# Design review: a minibinder for an ArsR family regulator

The starting design is a minibinder of 90 residues whose three helices meet the C-terminal helical region of its target, an ArsR family transcriptional regulator from Actinomycetes.

Target sequence: MIAELEVLSALSDPTRWELLNEIADRGGSTATVLAVGRPVSRQAVVKHLGVLERAGLVTGRRAGREMRYVVRAERLDQTARWMAEAASRWDARLATIKELAENPDA

Starting design: SFIEIGYIFYLFANMFFLRFLDKNGILNEDVIDEIIPHLTKNIDFLEDLLEEAEDEEEDEEVKKIKKIIKRQIKKEKEVVEALKKKKRRS

The two are predicted to dock like this:
Amino acid sequence: MIAELEVLSALSDPTRWELLNEIADRGGSTATVLAVGRPVSRQAVVKHLGVLERAGLVTGRRAGREMRYVVRAERLDQTARWMAEAASRWDARLATIKELAENPDA
Amino acid sequence: SFIEIGYIFYLFANMFFLRFLDKNGILNEDVIDEIIPHLTKNIDFLEDLLEEAEDEEEDEEVKKIKKIIKRQIKKEKEVVEALKKKKRRS
Repeated sequence: MIAELEVLSALSDPTRWELLNEIADRGGSTATVLAVGRPVSRQAVVKHLGVLERAGLVTGRRAGREMRYVVRAERLDQTARWMAEAASRWDARLATIKELAENPDA
Repeated sequence: SFIEIGYIFYLFANMFFLRFLDKNGILNEDVIDEIIPHLTKNIDFLEDLLEEAEDEEEDEEVKKIKKIIKRQIKKEKEVVEALKKKKRRS
């Protein structure tokens, strides 16, 4: 599985998407803080953070008694470029389908 | 922002469908019957995303993404219409 697909797979879960955005907005966060006000347990948040870290989207560092996670921009930047290329390919494919559908002899 | 997240999800959903299209280079009736529902779901999703984003503050980034999404809706609707016309001629 290519790294960009691993990132997208990790972000396909609404909870993980929300956690990543909150970590980015706060400039870093902990599982305890992230679990506040969510319908999932702190332990579930820890598991989601593990998936994000495995995909290279966050890095955990010990900050006192807890792990503090920050967003890693490198893998996100690579994924954004890959997505832009995918969007371009999708646009080209839509144009080709339209041309084929509009051409009675093709 | 909320609209940016939704657009990324749209791109993600279509990456798996691109694999199907890469393997099917000929536009026969079976392929058309797969494409039309997929594009219709895309259109519905993108239109819902714009409607939900009407309540968002309109900074430069939100305006840019709304324009991109509107353009994508137009493109997908044109493809669906072209496919429906082709199906009727068959």

Binder helix 1 runs along the target from W82 and M83 to I97, gathering its own Y10, N14, F17 and L18 around target W90. Helices 2 and 3 cover target L94 and I97, and binder L27 reaches from a loop to target L100 and A101. Salt bridges join binder D22, K75 and E78 to target R93, D91 and K98, respectively.

All structures and effects on binding here are a prediction model's presumably sensible estimates, not measurements. Each mutant is made from and compared with the reference, meaning the best design so far, and every replacement is in the binder.

## 1. F12I

F12I, in helix 1, is superior to the starting design by the score. The phenylalanine has no stable partner, whereas isoleucine rests against target L5. Elsewhere, binder H38 meets target W90, and binder R89 hydrogen-bonds to the backbone of target A101. The smaller, branched side chain probably fits better against the target's N-terminal helix. This mutant becomes the reference.

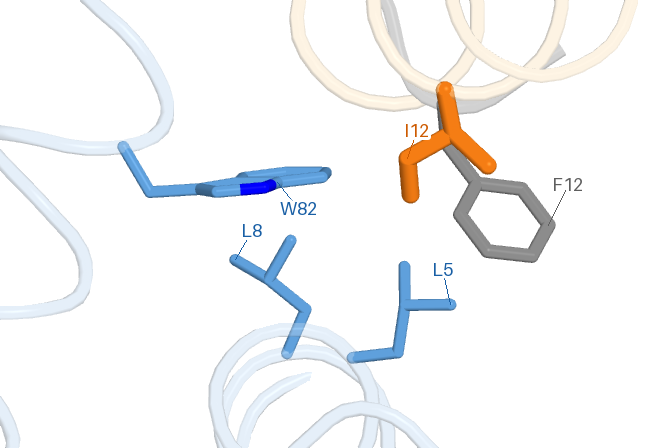
F12I near target L5, L8 and W82, with the old binder laid onto the new pose, the old side chain gray, the new one orange and target residues blue. Each close-up shows one of several predicted models, with close polar atoms joined by dashes; the text goes by what most predictions agree on, which may be fewer bonds.

## 2. K86W

K86W, in helix 3, scores about level with the reference. Lysine touches target A101 and hydrogen-bonds to the backbone of A106. Tryptophan keeps A101 and exchanges that bond for contact with target P104, while binder L83 loses A101. The gains and losses appear to cancel, and K86 stays.

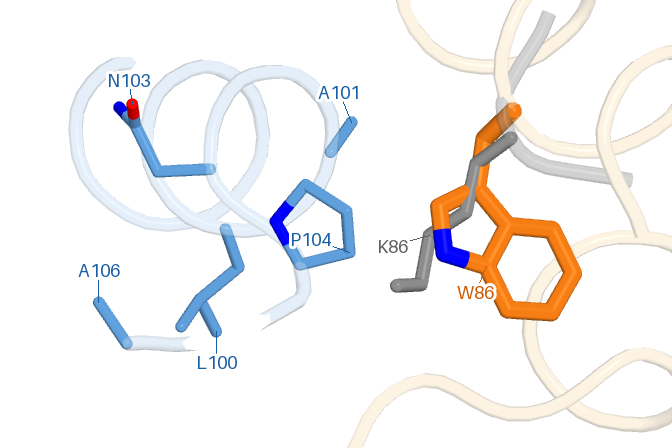
K86W beside target L100, A101, N103, P104 and A106.

## 3. I8F

With I8F in helix 1, the mutant is superior by the score. Isoleucine reaches only target L8 and M83; phenylalanine keeps both and adds E4, V7, T79 and W82. The broad ring seems to fill a largely nonpolar space between the target's N-terminal and C-terminal helices. Binder I5, Y7 and F9 also gain contacts with target W17, M83 and L8, respectively. I8F is carried forward.

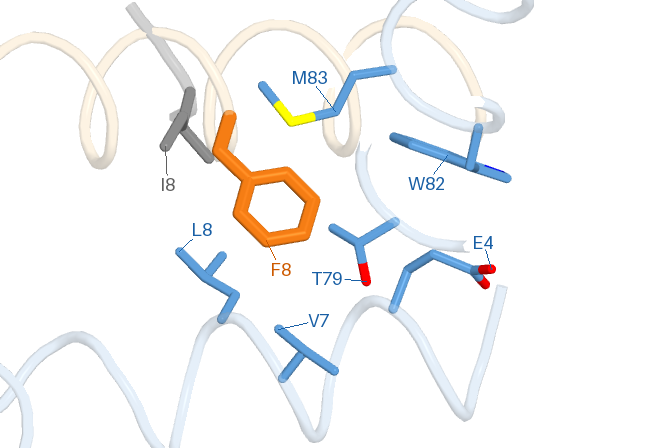
I8F among target E4, V7, L8, T79, W82 and M83.

## 4. F2M

F2M, at the start of helix 1, is inferior by the score. Phenylalanine lies against target P14, but methionine finds no lasting contact. Binder Y7 loses target M83 and binder L11 loses target W82, although binder M15 gains target R89. Aromatic rings stack well on proline, which a flexible chain may be unable to imitate. F2 stays.

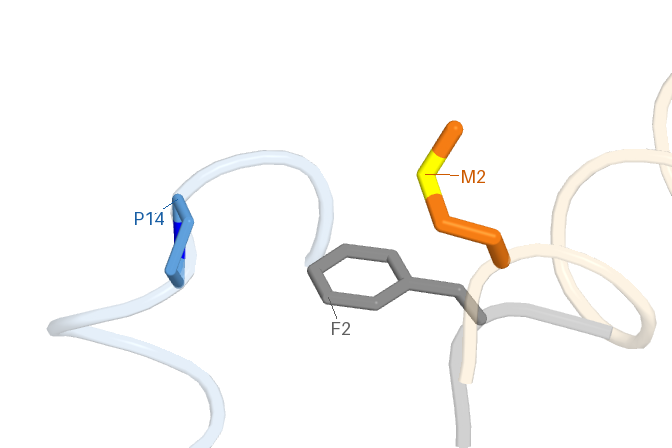
F2M next to target P14.

## 5. Y7L

The helix 1 replacement Y7L proves superior by the score. Tyrosine touches target M83, while leucine has no consistent target contact, so the local change does not explain the gain. The benefit may be indirect: binder F2 now reaches target S12 and W17, and binder F16 reaches target L5, as though the helix settles more comfortably. Y7L joins the reference.

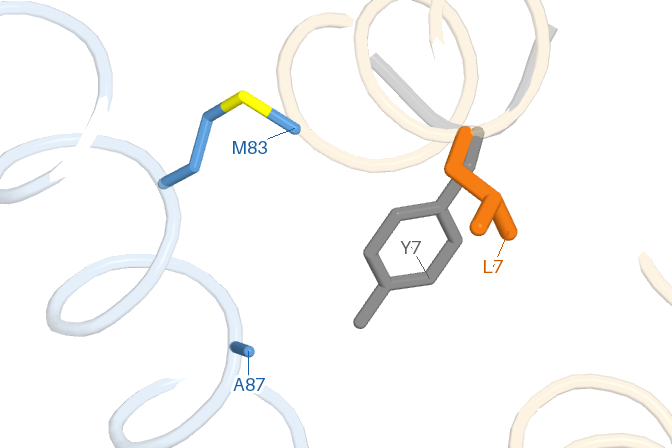
Y7L with target M83 and A87.

## 6. M15E

By the score, M15E in the middle of helix 1 is inferior. Methionine touches target M1, W82, A86, R89 and W90. Glutamate keeps W82 and A86 and forms a salt bridge with R89, but gives up M1 and W90. Binder F9, I12 and F16 also lose contacts with the target's N-terminal helix. The charge pair probably cannot repay the lost packing and the cost of drawing a carboxylate out of water. M15 is retained.

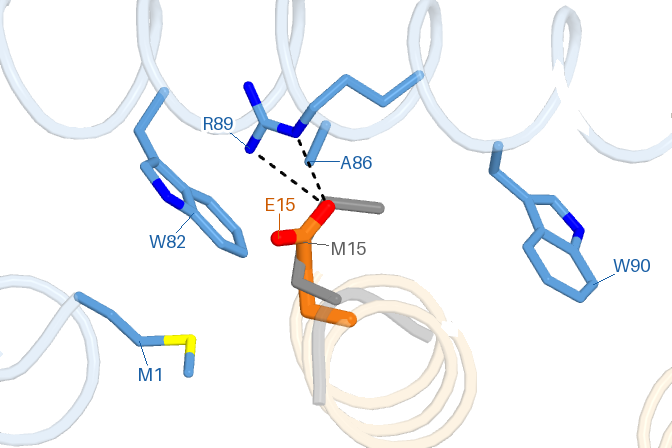
M15E among target M1, W82, A86, R89 and W90.

## 7. F2N

F2N is far inferior by the score. In this reference the ring covers target S12, P14 and W17, and asparagine holds none of them. Binder F8 also loses target V7. Together with F2M, this suggests that the patch needs a broad aromatic face to hold the tip of helix 1. The replacement is dropped.

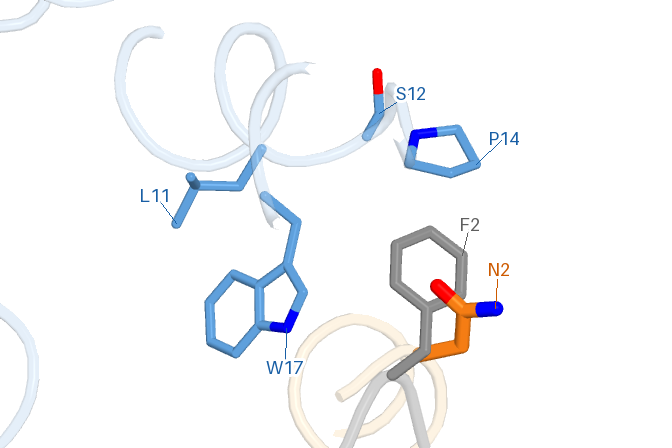
F2N near target L11, S12, P14 and W17.

## 8. F8N

F8N yields a mutant far inferior by the score. Asparagine retains target L8 and M83 but loses E4, V7, T79 and W82. Binder F2, I5 and F9 shed contacts too, although binder L21 gains a backbone hydrogen bond to target R93. A short polar amide likely leaves this hydrophobic space underfilled. F8 stays.

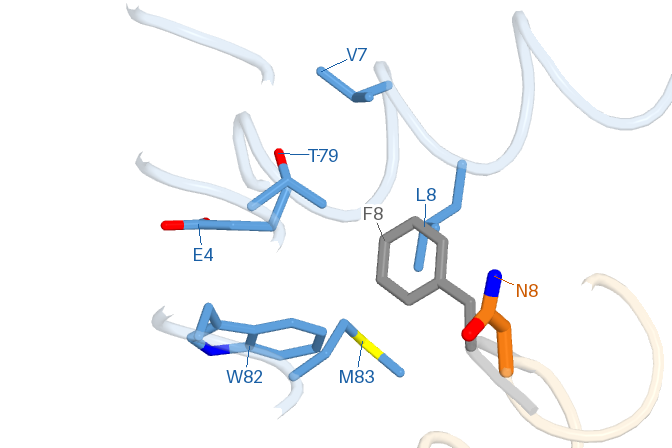
F8N with target E4, V7, L8, T79, W82 and M83.

## 9. N14Y

N14Y, in helix 1, is far inferior to the reference by the score. Asparagine sits against target W90. With tyrosine, the model cannot place the binder reliably, so there are no new contacts to interpret. The large ring may simply have no room beside W90. N14 is kept.

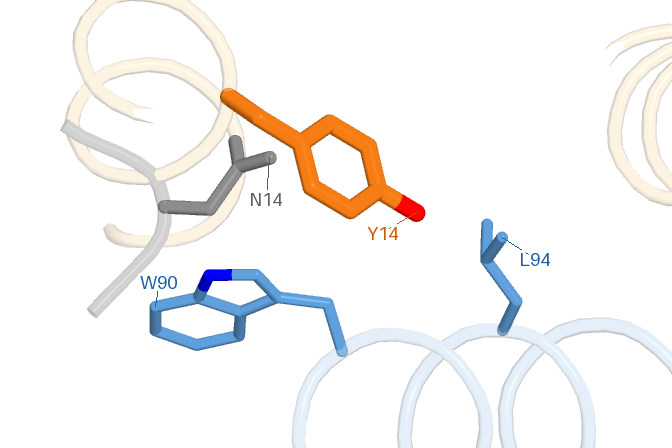
N14Y beside target W90 and L94.

## 10. F8Q

The score rates F8Q far inferior. Of the ring's target partners, glutamine keeps only M83. Binder F2 also leaves target S12, P14 and W17, while binder L21 gains target I97. A longer amide thus fails as asparagine does, suggesting that reach cannot substitute for a flat nonpolar surface. The reference is unchanged.

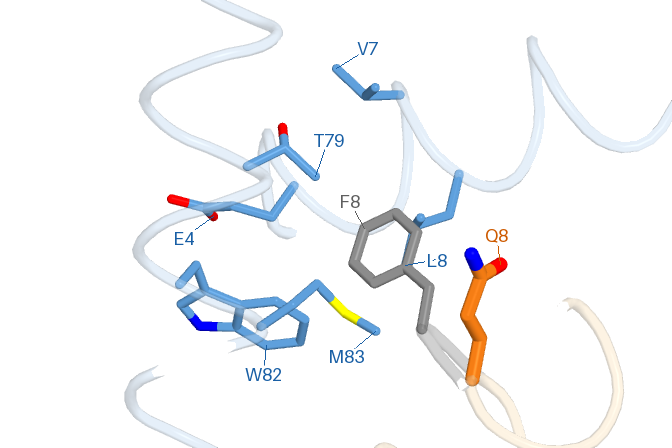
F8Q amid target E4, V7, L8, T79, W82 and M83.

## 11. L18M

L18M, in helix 1, comes out far inferior by the score. Both side chains touch target R89, W90 and R93, so the local contacts offer no explanation. Farther away, binder F2 loses target S12, P14 and W17. Exchanging a branched side chain for a linear one might shift the helix enough to lift its tip. L18 stays.

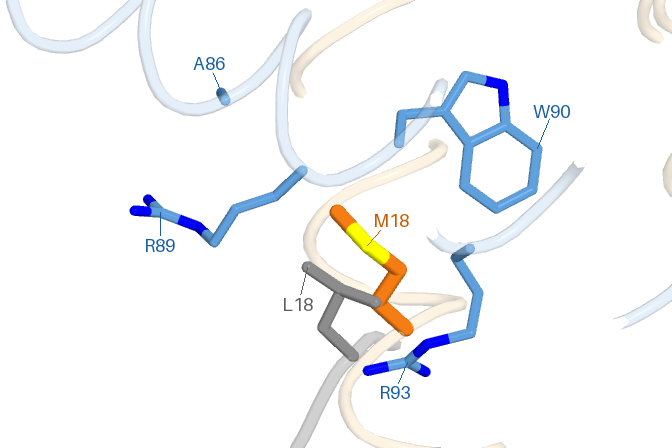
L18M near target A86, R89, W90 and R93.

## 12. F16Y

F16Y, in helix 1, is superior by the score. Tyrosine lies against target M1 and L5 just as phenylalanine does, and the only added contact is between binder F2 and target D13. The hydroxyl may suit a partly exposed edge, but no new hydrogen bond to the target appears and the cause is uncertain. F16Y is carried forward.

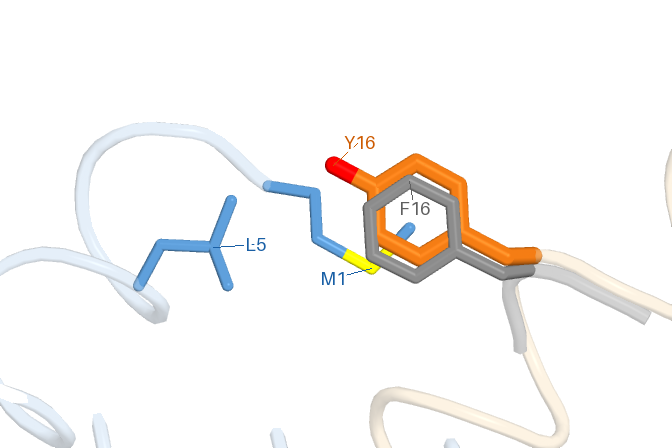
F16Y alongside target M1 and L5.

## 13. H38I

In helix 2, H38I is far inferior by the score. Histidine touches target W90, whereas isoleucine has no steady partner. Binder F2, I5 and F8 lose target S12, L11 and E4, respectively, although binder F9 gains target S12 and binder L21 gains target I97. The flat imidazole may help enclose W90 in a way that isoleucine cannot. H38 remains.

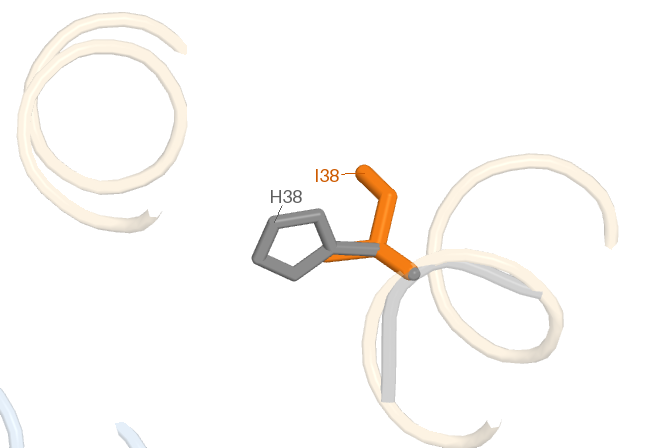
H38I with the old binder laid onto the new pose and no target residue near enough to draw.

## 14. L18F

The L18F mutant is far inferior by the score. Phenylalanine keeps leucine's target partners, R89, W90 and R93, yet binder F2 loses target S12, D13 and W17. As with L18M, the visible losses are remote, which suggests that leucine's particular shape helps seat the whole helix. The reference keeps leucine.

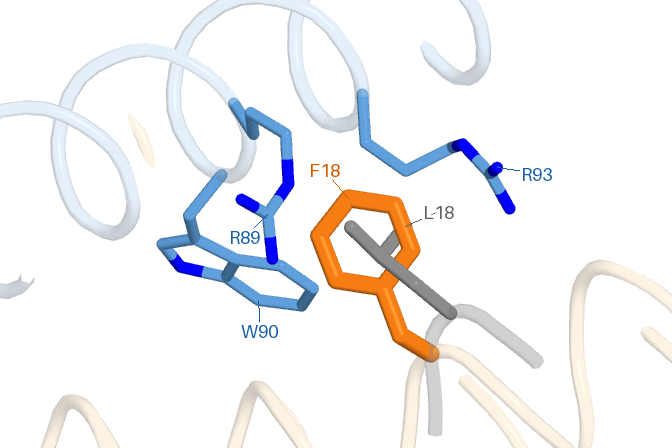
L18F with target R89, W90 and R93.

## 15. I12N

By the score, I12N is far inferior. In this reference, isoleucine nestles among target E4, L5, L8 and W82, while asparagine only grazes L8. Binder F2 also loses target D13, P14 and W17. Since the original phenylalanine trails isoleucine as well, the site appears to want a side chain both compact and nonpolar. I12 stays.

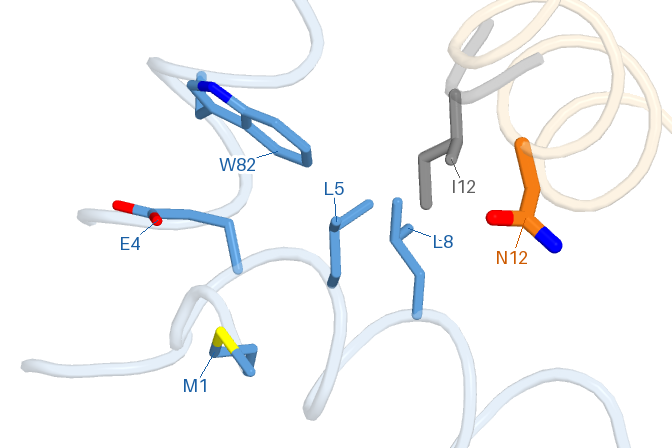
I12N near target M1, E4, L5, L8 and W82.

## 16. F8I

F8I, which restores the starting residue, is far inferior by the score. Isoleucine holds only target L8 from the ring's contacts, and binder F2 loses target S12, D13 and W17. Nonpolar character alone seems insufficient here, and all the variants at this position point toward the size and shape of the ring. F8 is retained.

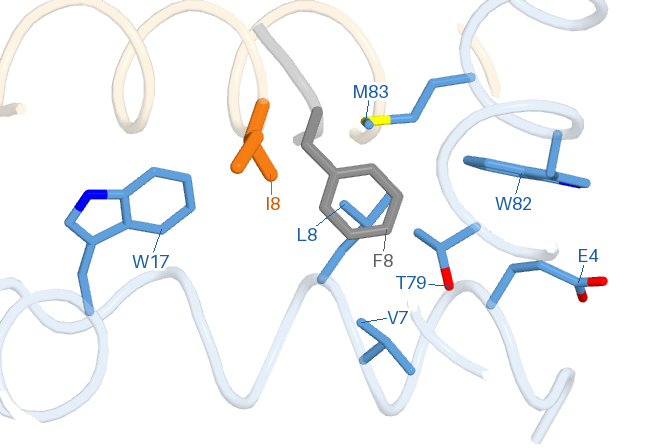
F8I among target E4, V7, L8, W17, T79, W82 and M83.

## 17. D22N

D22N, near the end of helix 1, is on a par with the reference by the score. Aspartate's salt bridge with target R93 becomes a hydrogen bond from asparagine. A neutral polar partner apparently serves this arginine about as well as a charged one. D22 stays.

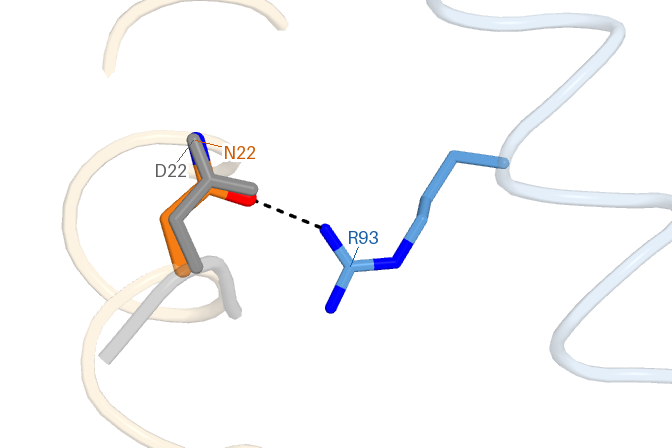
D22N next to target R93.

## The final design and what the target wants

The best design is mutant 12, which carries Y7L + I8F + F12I + F16Y. It is far superior to the start by the score, and its interface is predicted with confidence.

Final design: SFIEIGLFFYLIANMYFLRFLDKNGILNEDVIDEIIPHLTKNIDFLEDLLEEAEDEEEDEEVKKIKKIIKRQIKKEKEVVEALKKKKRRS

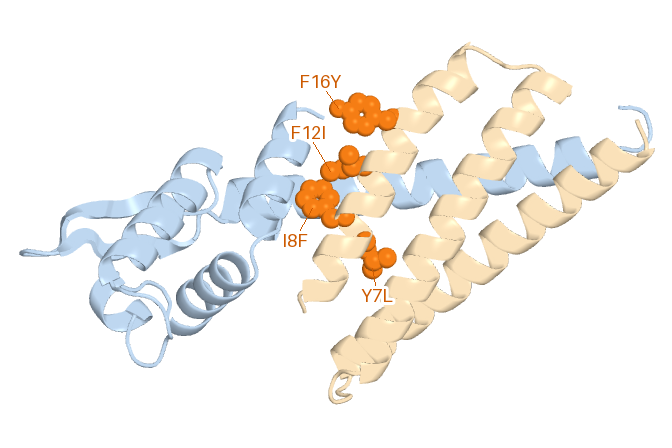
The whole final complex, with the target pale blue, the binder pale orange and side chains that differ from the start as orange spheres.

The predictions favor a binder whose first helix engages the target's N-terminal and C-terminal regions together. That calls for phenylalanine at binder position 8, spanning target V7, L8, W82 and M83, and a compact hydrophobe such as isoleucine at 12. An aromatic ring is preferred at 2, over target P14 and W17, where contacts slip in many inferior mutants. Leucine at 7 and tyrosine at 16 are also favored, for less certain reasons.

Around target W90, the predictions favor the binder's small N14, nonpolar M15, branched L18 and flat H38. Target R93 accepts either aspartate or asparagine at binder position 22. The salt bridges from helix 3 and the nonpolar cover over target L94 and I97 persist in the final design, but are not tested directly.

For predicted binding, the choices to avoid are polar amides at binder positions 2, 8 and 12, loss of the ring at 2, 8 or 38, glutamate at 15 and a bulky ring at 14. At 18, even the nonpolar methionine and phenylalanine are strongly disfavored.